Engineer: The target is an ABM domain-containing protein from Actinomycetes, possibly a single domain of it, with this sequence: MTNSTSAAVPNTPVVPDVDVPVTVINTMSVPAAQRDLFLQRWRDSAQYMAAAPGFRRTRMFQAVGEAAEAVFVNVGDWDSGTSLRNALGTPEWRELTLRIQNDLDLTARPMIYHLALELAPGDVLSR

The starting minibinder is: SEKNMTTINSLLWHIEVGETDEEVARSQGEDVLKLLKKKGASEEELQYVREQVDEIAKAIAAANQ

This is the structural model for those sequences.
């Protein structure tokens, strides 16, 4: 997205065309009754992603507890913004996306991130 | 509604992130409209989608020259 589209699509990030790793974090929910179908459909999307060039890993986290909605966070790692764009810009991904939306009452809020800070046991931050 | 707008923005995200061809983006916008009509989206919501797809498609065209 360029500056000429600043008012066009609120909260829609532009995928940077850079050679650095990116992470997609997608916060999702479905009615609790649809939890199993959601995970079944997402497996198809995950299997597609696993075969795409530049895919690194995806993890699906389900919120603990019971509620009327089942809540998930998916964390998907990619080699680059270009690899992500190439994977999402295919007829196969479009069909998978439409199928999930057609079959489920899914709410999803995806966003793309760069790693800004990482600290592991024993690390000492300099400066 | 807020839930409908969240779904709309997610679908538009997929078009904007992945598409590099103006006509393909417009075709995907038509598929999104068909889905939203079946799910009972209001005319205001459908018009918002048309406007956003047009802006995405124009941005793609501008990026291509």
């Amino acid at each position: 997205m360029t500056n000429s589209t600043s008012a066009a699509v609120p909260n829609t990030p532009v995928v940077p065309d850079v050679d650095v790793p990116v992470t997609v974090i997608n916060t999702m929910s479905v009615p609790a009754a649809q939890r199993d179908l959601f995970l079944q459909r997402w497996r198809d999307s995950a299997q597609y992603m696993a075969a795409a060039p530049g895919f690194r890993r995806t993890r699906m986290f389900q919120a603990v507890g019971e509620a009327a909605e089942a809540v998930f966070v998916n964390v998907g790692d990619w080699d680059s913004g270009t690899s992500l764009r190439n994977a999402l810009g295919t007829p196969e991904w479009r069909e998978l996306t439409l199928r999930i939306q057609n079959d489920l009452d899914l709410t999803a809020r995806p966003m793309i991130y760069h790693l800004a800070l990482e600290l592991a046991p024993g690390d000492v931050l300099s400066r | 509604s807020e839930k409908n707008m969240t779904t709309i923005n997610s679908l538009l995200w997929h078009i904007e992130v992945g598409e590099t061809d103006e006509e393909v983006a417009r075709s995907q916008g038509e598929d999104v409209l068909k889905l939203l009509k079946k799910k009972g989206a209001s005319e205001e919501e459908l018009q918002y989608v048309r406007e956003q797809v047009d802006e995405i498609a124009k941005a793609i065209a501008a990026a291509n020259q």

Everything said here about structures and binding comes from computed predictions, with nothing measured.

What does E2D+E19K+Q28L+L35N do to the binder?

Analyst: Predicted binding is far weaker, and the mutant has no reliable placement on the target. In the starting design, the binder's Glu19 forms a salt bridge with target Arg94, Gln28 rests against that arginine, and Leu35 lies against target Gln101 and Asn102. Lys19 could repel Arg94, and Asn35 offers less nonpolar surface, but the effects can't be separated. The starting design remains the baseline.

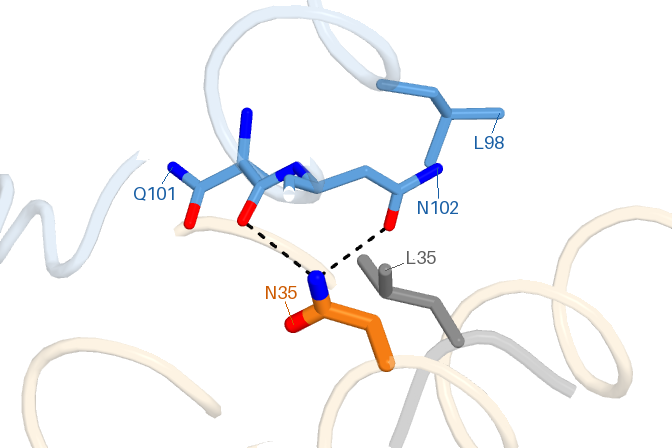
L35N is shown near target Leu98, Gln101 and Asn102, with the old side chain gray, the new one orange and target residues blue. The close-ups each come from a single predicted structure, whose polar contacts are dashed; some don't hold up in repeat predictions, and the text doesn't count them.

Engineer: What about Q28W+Q52L?

Analyst: This pair makes predicted binding much stronger and becomes the baseline. On the binder's second helix, Trp28 extends the old Arg94 contact to target Thr97 and Leu98. On the third, Leu52 meets target Ala8 and Val9, whereas Gln52 only grazed Pro10. Arg94 loses its salt bridge to binder Glu19 but gains one to Asp31, plus hydrogen bonds with Ser27. Both new side chains probably bury more nonpolar surface, though neither is tested alone.

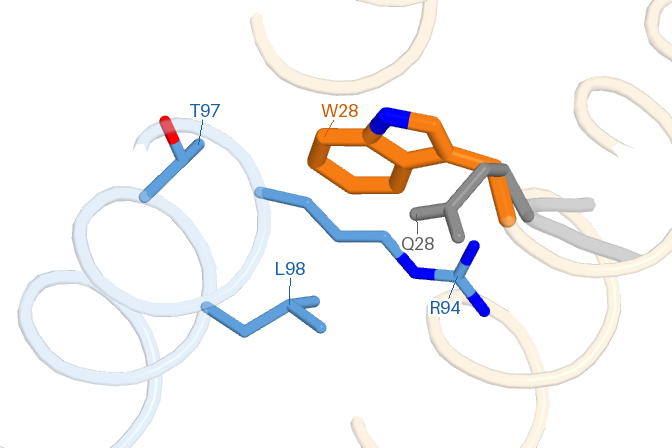
Q28W is shown with target Arg94, Thr97 and Leu98.

Engineer: On that baseline, how does E2W+V17I+S27N+K38E fare?

Analyst: It is predicted to bind much more weakly. Binder Asn27 fails to keep serine's hydrogen bonds with target Arg94, and Glu38 loses lysine's hydrogen bond to target Asn102. Ile17 still touches target Leu88 but trades Leu84 and Ile112 for Val15, while Trp2 finds no lasting partner. The lost hydrogen bonds are a plausible cause.

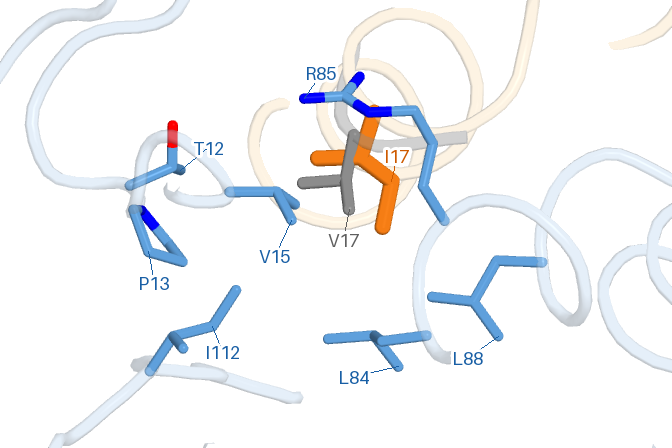
V17I is shown among target residues including Val15, Leu84, Arg85, Leu88 and Ile112.

Engineer: And S10I+L11R+V17E+A62N?

Analyst: Predicted binding falls sharply, leaving no trustworthy pose. In the baseline's first helix, Ser10 sits against target Ala108, Leu11 against Gln101, and Val17 among Leu84, Leu88 and Ile112. Burying glutamate in that hydrophobic patch would probably be costly, and isoleucine may crowd Ala108. Binder position 62 has no stable contact to lose.

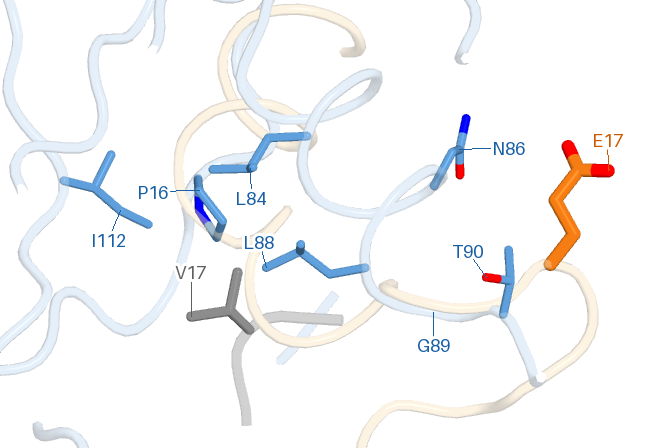
V17E is overlaid on the baseline pose near target Leu84, Leu88 and Ile112.

Engineer: What happens with E16S+V17F+K39A+A63S?

Analyst: The predicted binding is far weaker here too, with no dependable pose. The baseline's Glu16 hydrogen bonds to the backbone of target Ala8 and Val9. Its Lys39 does likewise with target Gln101 and Leu104, and forms a salt bridge with Asp105. Serine is probably too short to substitute, alanine has no side-chain donor, and Phe17 may overfill valine's space.

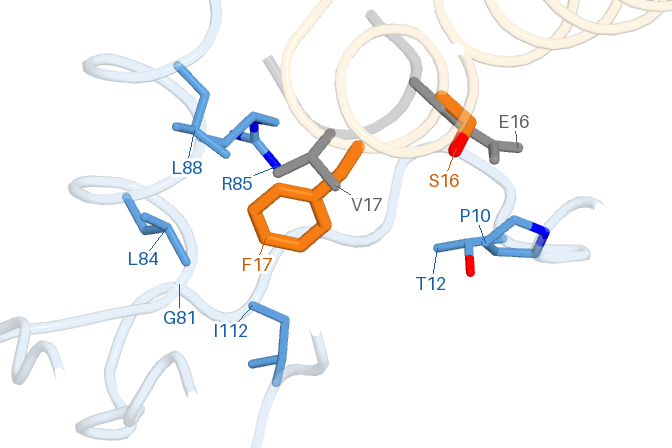
V17F and E16S are shown near target Pro10, Thr12, Leu84, Leu88 and Ile112.

Engineer: How about K3H+L11F+L12S+K39Q?

Analyst: The mutant is much weaker in predicted binding and can't be placed with confidence. It replaces both binder Lys3, which pairs with target Glu69, and Lys39, which pairs with Asp105. Histidine and glutamine are largely neutral, so lost charge pairing may contribute. Phe11 also alters the side chain facing target Gln101, while the original Leu12 only brushes target Val9.

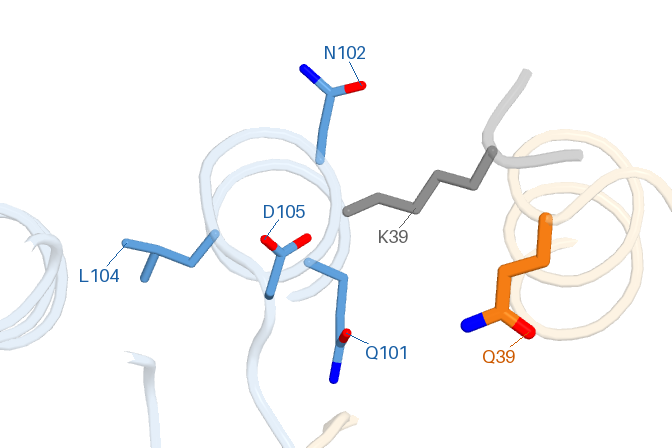
K39Q is superimposed on the baseline pose beside target Gln101, Asn102, Leu104 and Asp105.

Engineer: What does E55K+A62Q change?

Analyst: Predicted binding is essentially unchanged, so the baseline stays. Both positions lie on the binder's third helix. Glu55 only skims target Ala8, and neither new side chain holds a contact. Binder Leu52 slips off target Val9 at no evident cost, suggesting that this contact matters little.

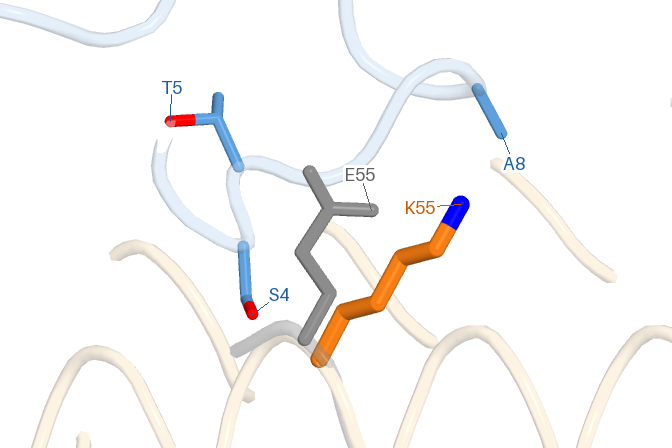
E55K is shown near target Ser4, Thr5 and Ala8.

Engineer: And W13F+L35F+L52M+I56N?

Analyst: Predicted binding is weaker. Binder Trp13 spans target Thr12, Val24, Leu88, Pro110 and Ile112, but the smaller Phe13 reaches only the last two, probably leaving a hydrophobic site underfilled. Phe35 keeps leucine's partners, while Met52 and Asn56 let go of the target's N-terminal stretch. Hydrogen bonds from binder Thr7 and Lys38 also disappear, although Lys3 gains a salt bridge with target Asp105.

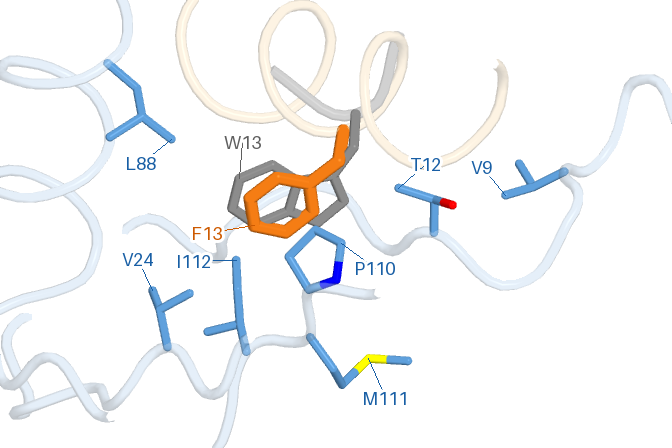
W13F is shown with target residues including Thr12, Val24, Leu88, Pro110 and Ile112.

Engineer: What comes of T6I+H14N+E19A+V24A?

Analyst: Stronger binding is predicted, and this mutant becomes the baseline. Binder Ile6 gives up threonine's hydrogen bond to target Arg109 but still lies against Thr107 and Arg109, whose nonpolar portions may suit it. Asn14 keeps histidine's hydrogen bond to target Trp93 with less bulk, and binder Trp28 shifts from Thr97 and Leu98 onto Trp93. Ala19 and Ala24 replace binder residues that were hardly engaged. The contacts don't single out a cause for the gain.

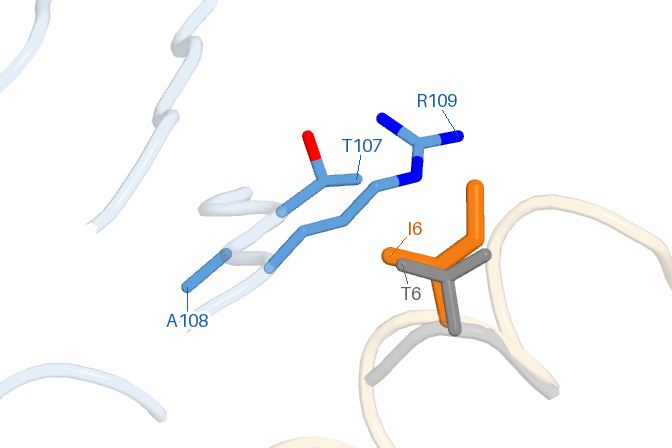
T6I is shown beside target Thr107, Ala108 and Arg109.

Engineer: From there, what does L11K+E16Q do?

Analyst: It greatly weakens predicted binding, and no convincing pose emerges. The baseline's Leu11 leans on target Gln101, and its Glu16 now touches target Pro13. Lysine brings a charge to a site leucine had covered, which may be unfavorable, but the loss of glutamate's charge could matter too.

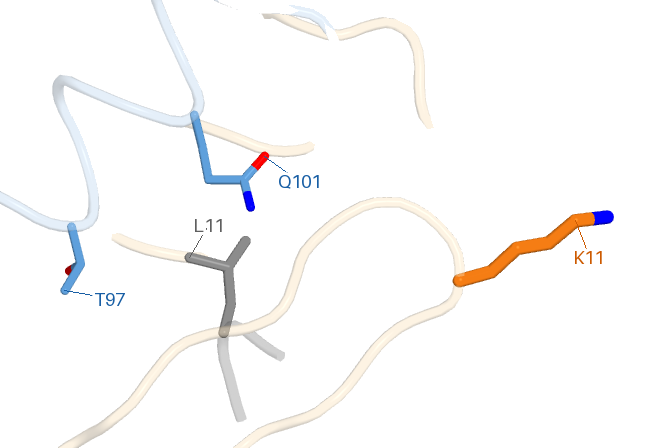
L11K is overlaid on the baseline pose near target Thr97 and Gln101.

Engineer: How does T7L+S27Y compare?

Analyst: Its predicted binding is far weaker. Binder Thr7 hydrogen bonds to the backbone of target Leu106, which leucine's side chain can't do. Leu7 instead touches target Gln101, and binder Leu11 loses that contact. Tyr27 rests against target Arg94 without serine's hydrogen bonds. Small hydroxyl side chains seem to fit these sites better than bulky ones.

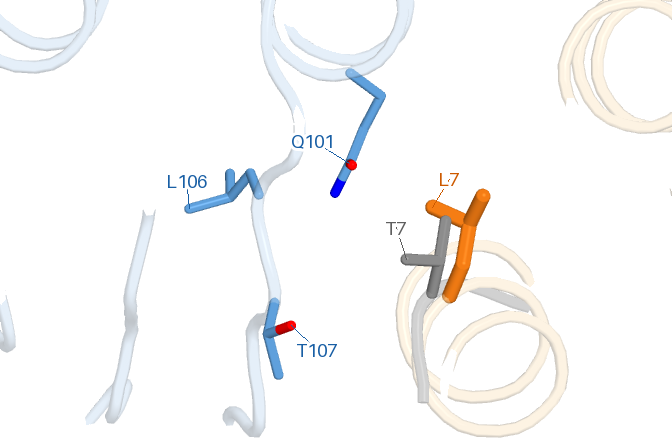
T7L is shown with target Gln101, Leu106 and Thr107.

Engineer: What about N14G+D31K?

Analyst: Predicted binding drops steeply, and the binder shifts position. Gly14 loses the hydrogen bond to target Trp93 and may loosen the helix. Lys31 still touches target Leu98 but swaps aspartate's salt bridge with Arg94 for one with Glu95. Binder Ser10 leaves target Ala108 and Trp13 leaves target Val24, so the new charge pair apparently fails to compensate.

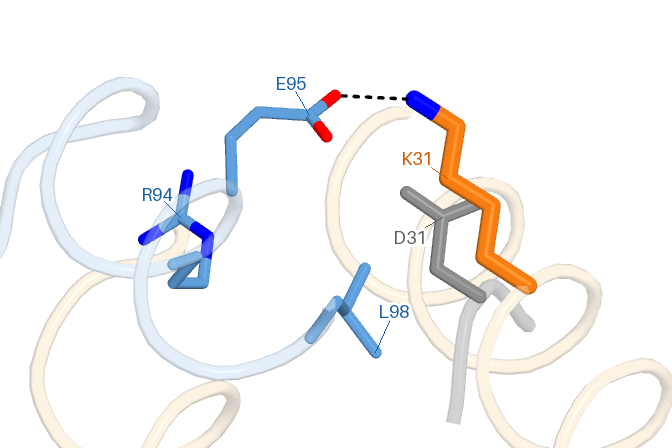
D31K is shown with target Arg94, Glu95 and Leu98.

Engineer: And T7L+S10N+D31E+L52I?

Analyst: Much weaker binding is predicted. Binder Leu7 again forfeits the hydrogen bond to target Leu106, and Asn10 only grazes target Ala108, where serine sat closely. Glu31 keeps the negative charge and the contact with target Leu98, yet loses the Arg94 salt bridge, hinting that length matters as well as charge. Ile52 scarcely reaches the target.

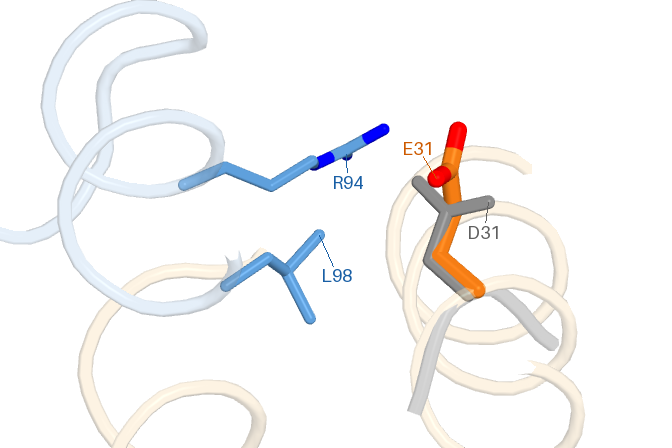
D31E is shown beside target Arg94 and Leu98.

Engineer: What is the effect of I6F+N14V+W28E+L52F?

Analyst: Predicted binding weakens greatly, with a shifted pose. Binder Val14 can't hydrogen bond to target Trp93, and Glu28 gives up tryptophan's contact with that ring, though it gains a salt bridge to Arg94. Phe6 keeps isoleucine's partners, and Phe52 picks up target Ala8, Val9 and Pro10. Those additions seem not to offset the weakened grip around Trp93.

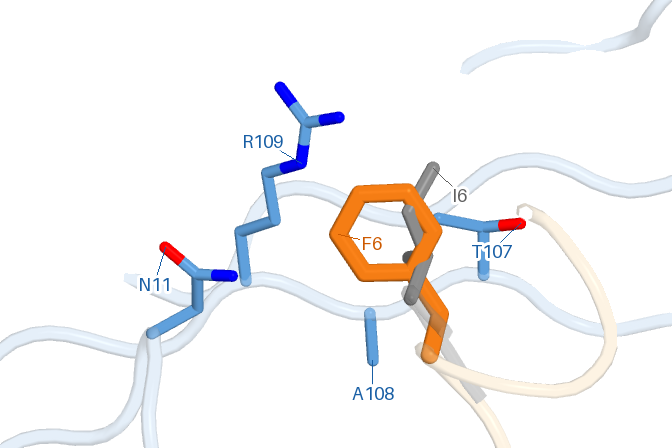
I6F is shown near target Asn11, Thr107, Ala108 and Arg109.

Engineer: How does L35F+K39E do?

Analyst: This pair leaves predicted binding far weaker. Binder Phe35 keeps target Gln101 and Asn102 but loses Leu98. Glu39 disengages altogether, whereas lysine hydrogen bonded to the backbone of target Gln101 and Leu104. Those backbone oxygens, near the end of a target helix, should welcome a positive donor and repel a carboxylate.

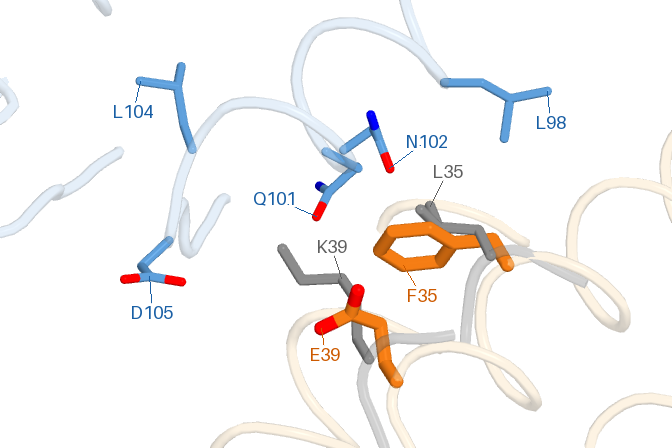
L35F and K39E are shown with target Leu98, Gln101, Asn102, Leu104 and Asp105.

Engineer: And I6V+L11F+N14Q+Y48R?

Analyst: The prediction is for much weaker binding. Binder Val6 keeps isoleucine's partners, Phe11 adds target Leu98, Gln14 retains the Trp93 hydrogen bond and adds Thr97, and Arg48 stays peripheral. However, binder Thr7 loses its hydrogen bond to target Leu106, and Trp28 leaves Trp93. The larger residues at 11 and 14 may disturb their neighbors, but the contacts don't fully explain so large a drop.

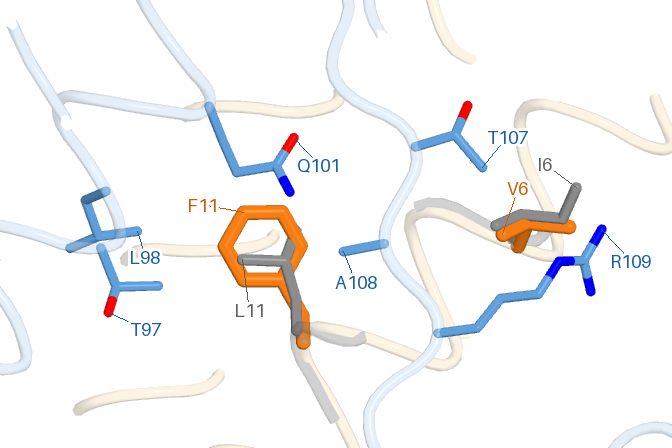
I6V and L11F are shown with target Thr97, Leu98, Gln101, Thr107, Ala108 and Arg109.

Engineer: Which design is best overall?

Analyst: The one carrying T6I+H14N+E19A+V24A+Q28W+Q52L. Its predicted binding is far stronger than the starting design's, and its interface is confidently modelled. Its sequence is: SEKNMITINSLLWNIEVGATDEEAARSWGEDVLKLLKKKGASEEELQYVRELVDEIAKAIAAANQ

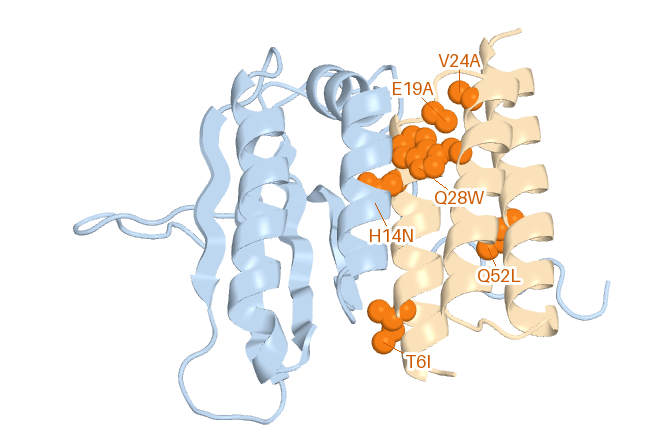
The final complex is shown with the target pale blue, the binder pale orange and the side chains that differ from the start as orange spheres.

Engineer: What does this target want from a binder?

Analyst: The predictions favor an interface carried by the binder's first two helices, although grouped mutations make each preference an inference. On the first, they favor a large aromatic, Trp13, across target Val24, Leu88, Pro110 and Ile112, with a compact Val17 beside Leu88. Aliphatic Ile6 and Leu11 cover target Thr107, Arg109 and Gln101. Small polar residues complete this face: Thr7 at the target's Leu106 backbone, Ser10 at Ala108 and Asn14 at Trp93. Binder Lys3 pairs with target Glu69, and Glu16 meets target Pro13.

On the second helix, they favor Ser27, Trp28 and Asp31 around target Arg94, with the tryptophan also touching Trp93. Leu35 covers target Leu98, Gln101 and Asn102, Lys38 hydrogen bonds to Asn102, and Lys39 to the nearby target backbone. The third helix holds no steady contact in the final design and appears more tolerant.

The predictions argue against charges at binder positions 11 and 17, added bulk at 7, 10, 17 and 27, a smaller ring at 13, and reversed charges at 31, 38 and 39. They also disfavor trading the existing hydrogen bonds to the target's backbone for extra contact elsewhere.